Fitting a minibinder to a chitin-binding domain protein

This site asked a binder to cover exposed aromatic and nonpolar side chains while accommodating charges of both signs right beside them, on a surface made of loops, strands and a helix. The target was a chitin-binding type-3 domain-containing protein from Pseudoroseomonas aestuarii, possibly just one domain of it, and the binder had 88 residues. All structures were computer models, and the effects on binding were predicted from them rather than measured.

Target sequence: MSNGWQPISTAYRTGHWINARWPGPDGVLVEGRCHWSTDCAGGGWTTDPNGTEAGQVCPVDWRPAERTPNSDWIEAGKRMEG

Starting binder: PLPVKDIFKQPKGSEEAFELPIRRKSDSILLIEVDGKNYLFEFDKKTATVYLRISKNKLEFVGTYTLRKLKDNVYMVTFNGNRLLVEV

Co-folded model of the target and the binder:
């Protein structure tokens, strides 16, 4: 299967953004960002930052989101704590 | 109030931080999920005031936490062992 994509069953359900793919209206996979939300009934993946069912999707696979803090932010935080 | 653009969570012991989704009540009052619980954070230049959302209409005060400025546009607060990196 495609490299770097993992089955959605392995995705972290901690609420942070992930990249994911789900079937679009024509059956072709659409790639986007989503997160696990407890505000969806019974829990669900949603594209809505507010965590609502209006953005709910059924992804088939995932990979980590691309946006991360700069390494100097992480290093500054470590130095602040010692 | 401190307007917030983005928040990243760095779990205890992790070298990585993860971008959190933000439900905004205002530019500086955000509902975010940390460790499976939903919290309302009110950001000021010096502090983050945190409430736990017990239900849709009920908040419980948790505490007031010090914001530490890391750079011109980035602050940090430690919450429940996580470093929250707050971009403005």
């Amino acid at each position: 299967m495609s490299n770097g994509w993992q089955p959605i069953s392995t995705a972290y359900r901690t609420g942070h953004w992930i990249n994911a793919r789900w079937p679009g209206p024509d059956g072709v996979l659409v790639e986007g960002r989503c997160h696990w939300s407890t505000d969806c009934a019974g829990g669900g993946w949603t594209t809505d930052p507010n965590g609502t069912e209006a953005g709910q999707v059924c992804p088939v696979d995932w990979r980590p989101a691309e946006r991360t803090p700069n390494s100097d932010w992480i290093e500054a935080g470590k130095r602040m704590e010692g | 109030p401190l307007p917030v653009k983005d928040i990243f969570k760095q779990p205890k012991g992790s070298e990585e931080a993860f971008e959190l989704p933000i439900r905004r009540k205002s530019d500086s009052i955000l509902l975010i999920e940390v460790d499976g619980k939903n919290y309302l954070f009110e950001f000021d230049k010096k502090t983050a005031t945190v409430y736990l959302r017990i239900s849709k209409n009920k908040l419980e005060f948790v505490g007031t936490y010090t914001l530490r400025k890391l750079k011109d546009n980035v602050y940090m607060v430690t919450f429940n062992g996580n470093r929250l990196l707050v971009e403005v």

Each round edited the running best, and only edits from a round that beat it were carried forward.

Round 1 was P21Y, at a binder loop proline lying against target Gly15, His16, Trp17 and His35. With this edit, engagement was predicted to be impaired. No reliable bound arrangement emerged; perhaps tyrosine was too large for the niche, or the loop needed proline's rigidity.

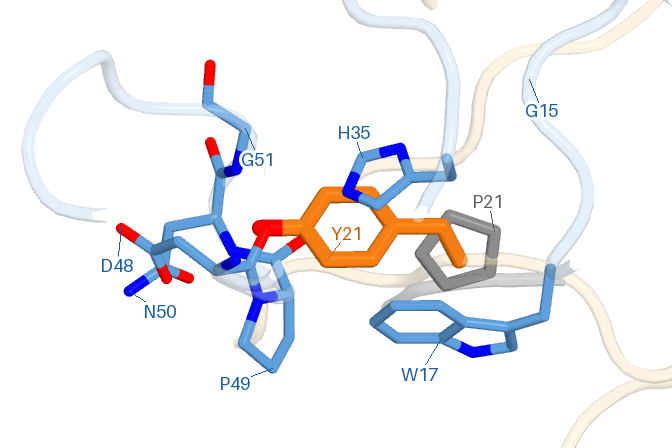
P21Y overlaid on the earlier pose, with the old side chain gray, the new one orange, and target residues including Trp17 and His35 blue. These views use one predicted model apiece and draw its polar contacts as dashes; the description keeps to bonds found in a majority of the models.

Round 2 tried L30P/R68K. Binder Leu30 had no steady target contact, while Arg68 lay against target Met80 and hydrogen-bonded to its backbone. Relative to the running best, the computed interaction was weaker. The binder's placement became uncertain. Proline may have disrupted its strand, though neither edit was tested alone.

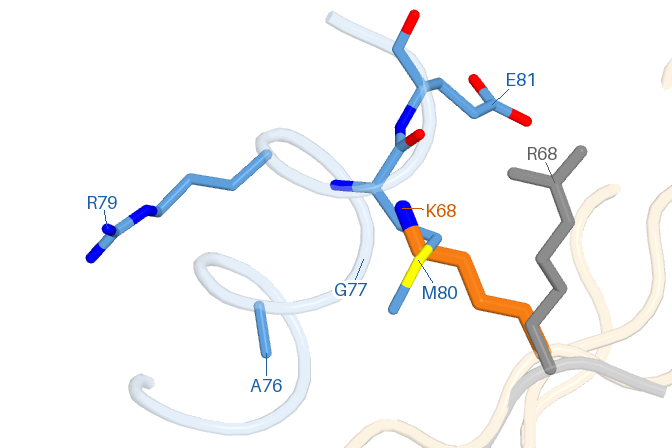
R68K overlaid on the earlier pose near target Met80.

Round 3 made E19R/R23F. Binder Glu19 paired backbones with target Trp17 and formed a salt bridge with Arg33; binder Arg23 bridged to target Asp39 and bonded to the Asn50 backbone. The variant was predicted to bind worse. It had no dependable pose, plausibly because both charge pairs were gone and a new arginine faced target arginines.

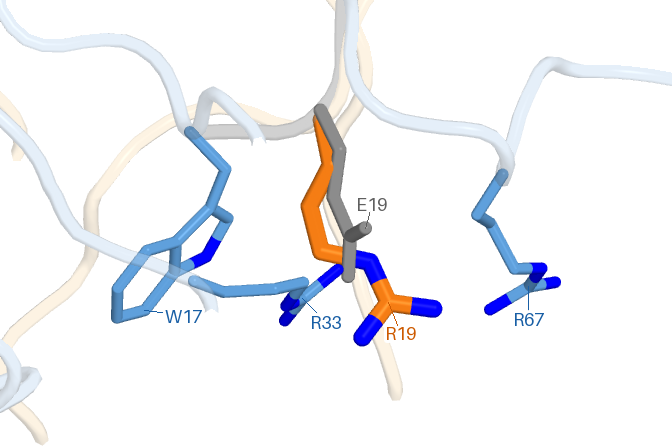
E19R overlaid on the earlier pose beside target Trp17, Arg33 and Arg67.

Round 4 was L20F, at a binder loop leucine touching target His16. It left a stronger predicted binder and was kept. The ring covered target Gly15 as well as His16, which probably explained the gain. Binder Pro21 traded those residues for target Pro49, and binder Arg53 lost its salt bridge to target Asp39.

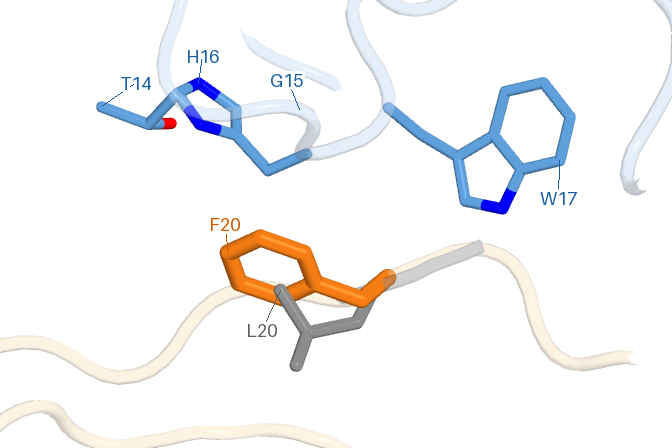
L20F beside target Thr14, Gly15, His16 and Trp17.

Round 5 combined D6Y/R68Y/L85F, all on strands. Binder Asp6 had paired with target Arg67, while binder Arg68 and Leu85 touched target Met80 and Pro69, respectively. Predicted engagement was enhanced, and all three edits stayed. Tyr6 now rested on target Arg67, Tyr68 on Met80, and Phe85 on Trp73 and Ile74. Broader aromatic packing may have helped, but no single edit could be credited.

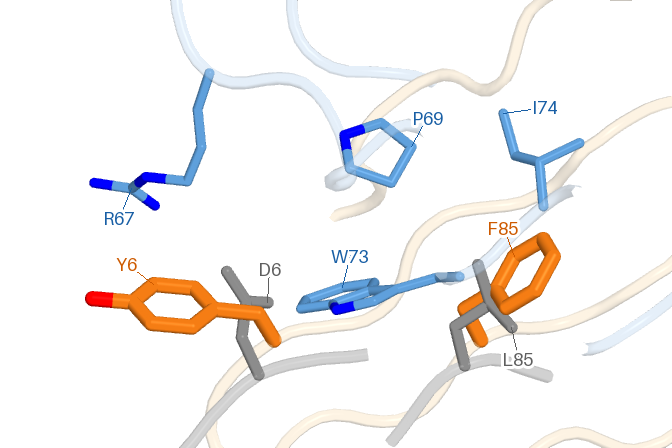
L85F and D6Y with target Arg67, Pro69, Trp73 and Ile74.

Round 6 tried N38H, at a binder strand residue that only grazed target Thr38. The modelled interaction was far weaker than that of the running best. The binder could not be placed reliably, and so slight a contact did not explain the drop.

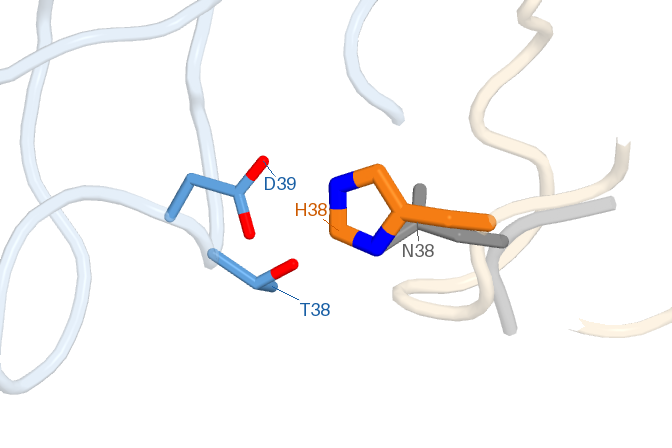
N38H overlaid on the earlier pose near target Thr38 and Asp39.

Round 7 made N38H/T78V, adding an edit at binder Thr78, which hydrogen-bonded to target Glu81. This variant was expected to bind far worse. Its pose was unresolved, and since N38H alone had also fared badly, the result said little about valine.

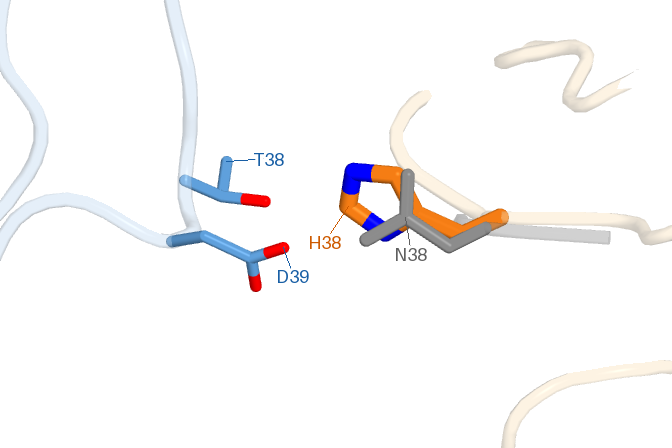
N38H from the paired edit, overlaid on the earlier pose by target Thr38 and Asp39.

Round 8 was F8W/F85V. Binder Phe8 nestled among target Arg67, Thr68, Pro69 and Trp73, and binder Phe85 covered target Trp73 and Ile74. The pair left a much weaker predicted binder. No convincing complex formed in the model; tryptophan may have crowded one spot while valine underfilled the other.

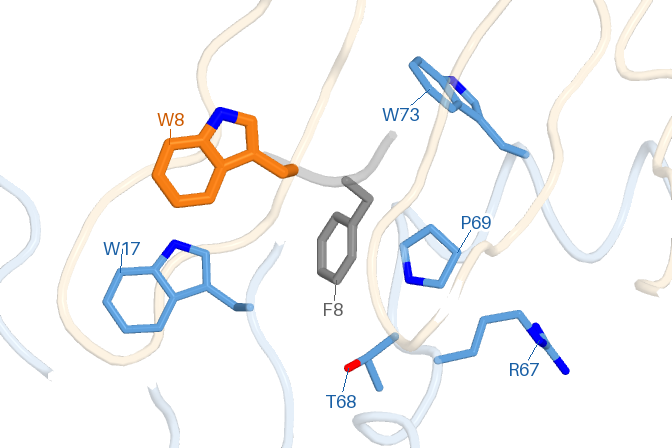
F8W among target Arg67, Thr68, Pro69 and Trp73.

Round 9 made Q10E, where the binder's strand glutamine brushed target Ile74. Engagement was predicted to be severely impaired. There was no trustworthy pose to inspect. A charge beside a nonpolar side chain could be costly, but the faint original contact offered little explanation.

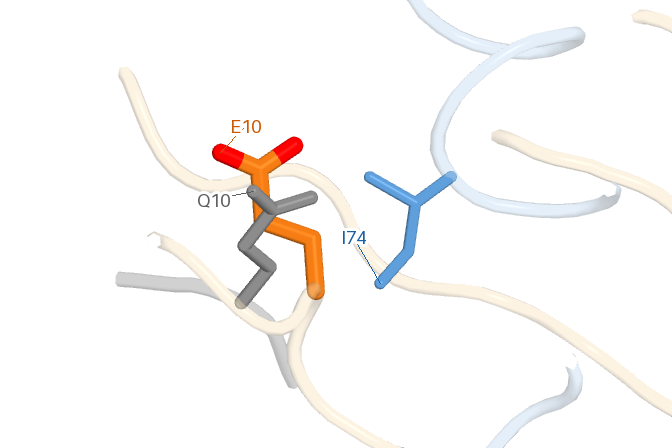
Q10E overlaid on the earlier pose beside target Ile74.

Round 10 tried F8N/R23D, replacing the binder ring against target Pro69 and Trp73 and the arginine paired with target Asp39. Relative to the running best, the computed interaction was far weaker. The binder found no settled position, probably reflecting lost packing, repulsion between aspartates, or both.

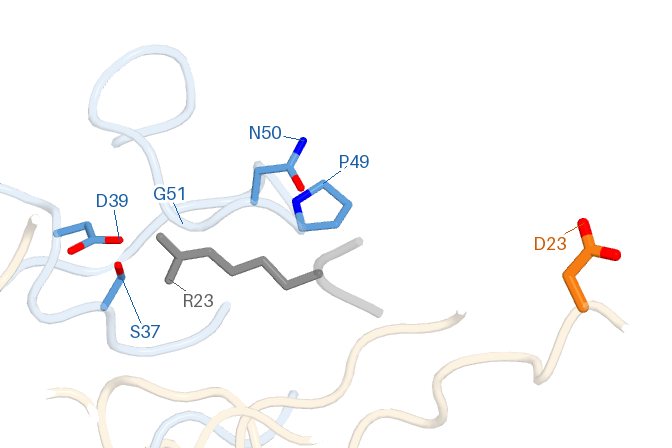
R23D overlaid on the earlier pose near target Ser37, Asp39 and Asn50.

Round 11 was L70S/K71N. Binder Leu70 lay across Trp73, Ala76 and Met80 of the target helix, while binder Lys71 skimmed Trp73. The variant was predicted to bind much worse. Its placement was doubtful, and small polar side chains presumably covered this greasy face poorly.

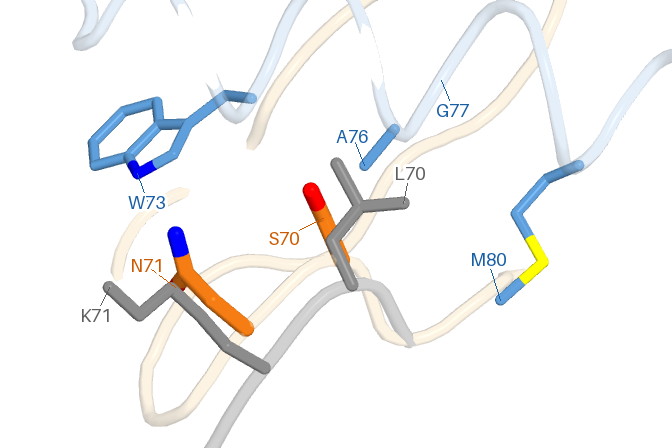
L70S/K71N overlaid on the earlier pose along target Trp73, Ala76 and Met80.

Round 12 made Y6D/I22P. Binder Tyr6 rested on target Arg67, and the binder's loop Ile22 hardly reached target Pro49. The edits left a far weaker binder by prediction. Asp6 regained its salt bridge to Arg67, but the pose shifted: binder Glu19 lost its own bridge there, and binder Leu70 and Glu87 left target Trp73. Earlier designs had tolerated aspartate, so proline distorting the loop was a reasonable, unproven suspicion.

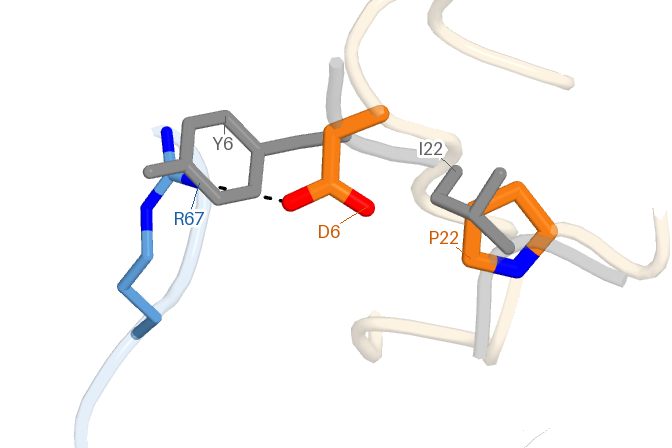
Y6D/I22P with target Arg67.

Round 13 tried E19Q, at the binder glutamate that by then bridged to both target Arg33 and Arg67. Modelled engagement was greatly impaired. Glutamine kept the backbone bond to target Trp17 and hydrogen-bonded to Arg33, but the salt bridges vanished and binder Tyr6 came off Arg67. With side-chain shape nearly unchanged, the missing charge was the likely cause.

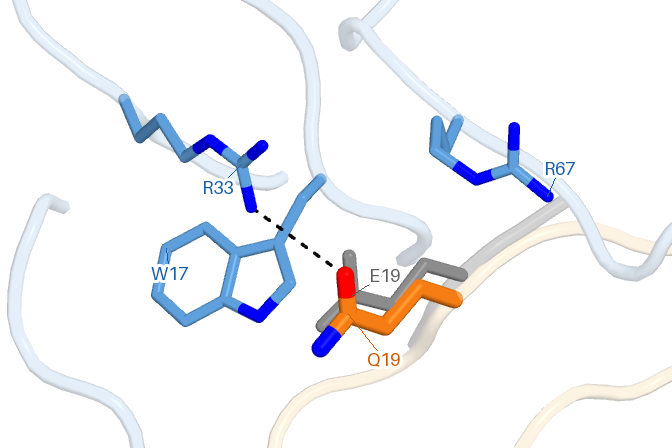
E19Q beside target Trp17, Arg33 and Arg67.

Round 14 was E33I/V74F, both on strands. Binder Glu33 lightly met target Thr14 and Gly15, and binder Val74 touched target Trp73. The predicted interaction was weaker than the running best's. Ile33 made no lasting contact. Phe74 still met Trp73, but binder Leu70 and Glu87 no longer did, suggesting crowding, and binder Arg23 lost its bond to target Asn50.

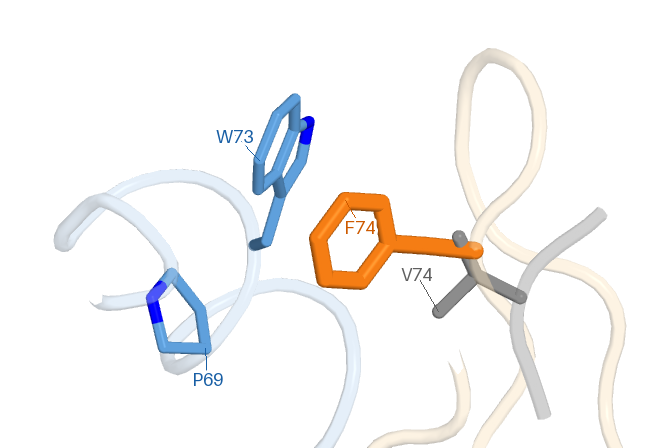
V74F near target Pro69 and Trp73.

Round 15 made K9I/T78V, also on strands. Binder Lys9 had no regular partner, and Thr78 hydrogen-bonded to target Glu81. The variant was predicted to bind far better and became the running best. Ile9 stayed off the target and Val78 simply leaned on Glu81, while binder Glu33 gained hydrogen bonds to target Ser37 and Thr38. The new side chains may have steadied the binder's sheet, but their own contacts did not account for so large a gain.

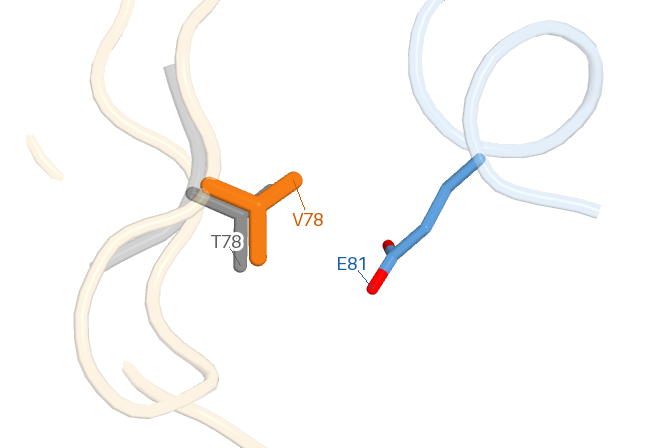
T78V beside target Glu81.

Round 16 tried L70T/F85Y. Binder Leu70 touched target Ala76 and Met80, and binder Phe85 touched target Trp73 and Ile74. The pair left a weaker predicted binder. Both replacements kept the same partners, so the contacts gave no clear reason, though hydroxyls may have suited this nonpolar surface less well.

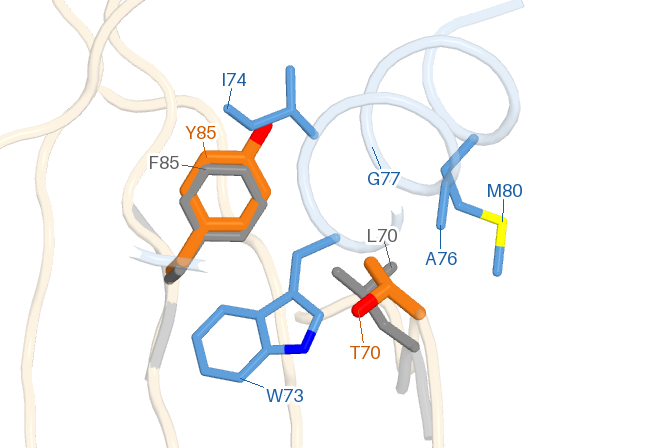
L70T/F85Y against target Trp73, Ile74, Ala76 and Met80.

Round 17 was N38H/K71M. Binder Asn38 and Lys71 made only glancing contact with target Asp39 and Trp73, respectively. Engagement was predicted to be enhanced, and both edits were kept. His38 hydrogen-bonded to Asp39 and Met71 settled against Trp73. Since N38H had done so poorly before, either the intervening K9I/T78V changed its setting or methionine compensated for it; the rounds could not separate these guesses.

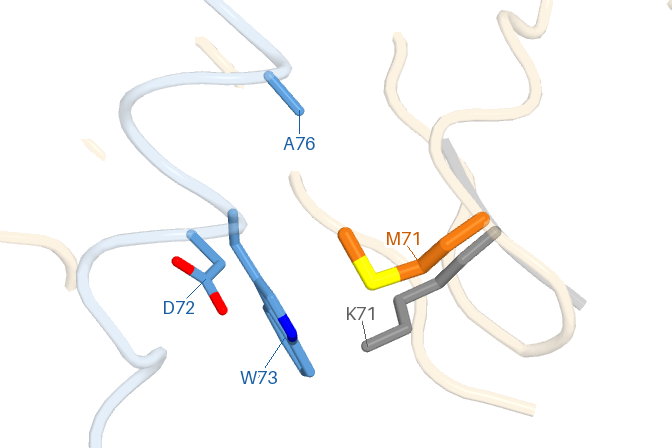
K71M near target Asp72, Trp73 and Ala76.

The best design overall carried D6Y/K9I/L20F/N38H/R68Y/K71M/T78V/L85F. It had a confidently modelled interface and was predicted to bind far better than the start.

Final binder: PLPVKYIFIQPKGSEEAFEFPIRRKSDSILLIEVDGKHYLFEFDKKTATVYLRISKNKLEFVGTYTLYKLMDNVYMVVFNGNRLFVEV

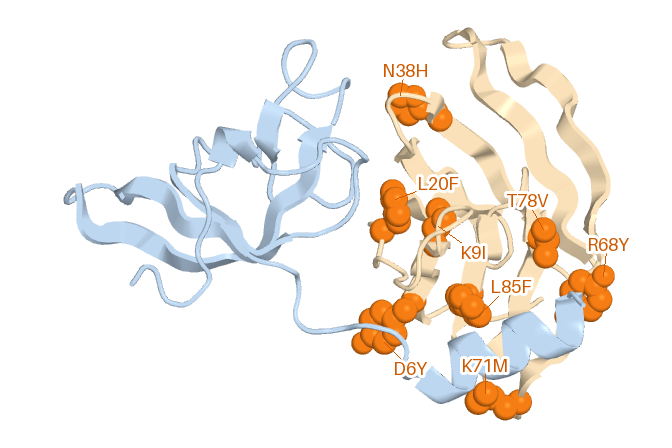
The final complex, with the target pale blue, the binder pale orange, and side chains changed from the start as orange spheres.

For this target, the predictions favored nonpolar cover over the helix from Trp73 to Met80 and the loop before it, supplied by binder Phe8, Leu70, Met71, Val74 and Phe85 and flanked by Tyr6 and Tyr68. Around target Gly15 to Trp17, they favored an aromatic ring at binder position 20 and proline at 21. The clearest charge preference was an acid at binder position 19, facing target Arg33 and Arg67. Binder Arg23 opposite target Asp39 also looked worth keeping, as did the binder's Ile9 and Val78 together, though that evidence came from combined edits. Binder His38 was favored only in the final combination.

The predictions argued against removing or reversing those charges and against glutamate at binder position 10. More tentatively, they disfavored larger side chains at binder positions 8 and 74, more polar ones at 8, 70 and 85, and new prolines at 22 or 30.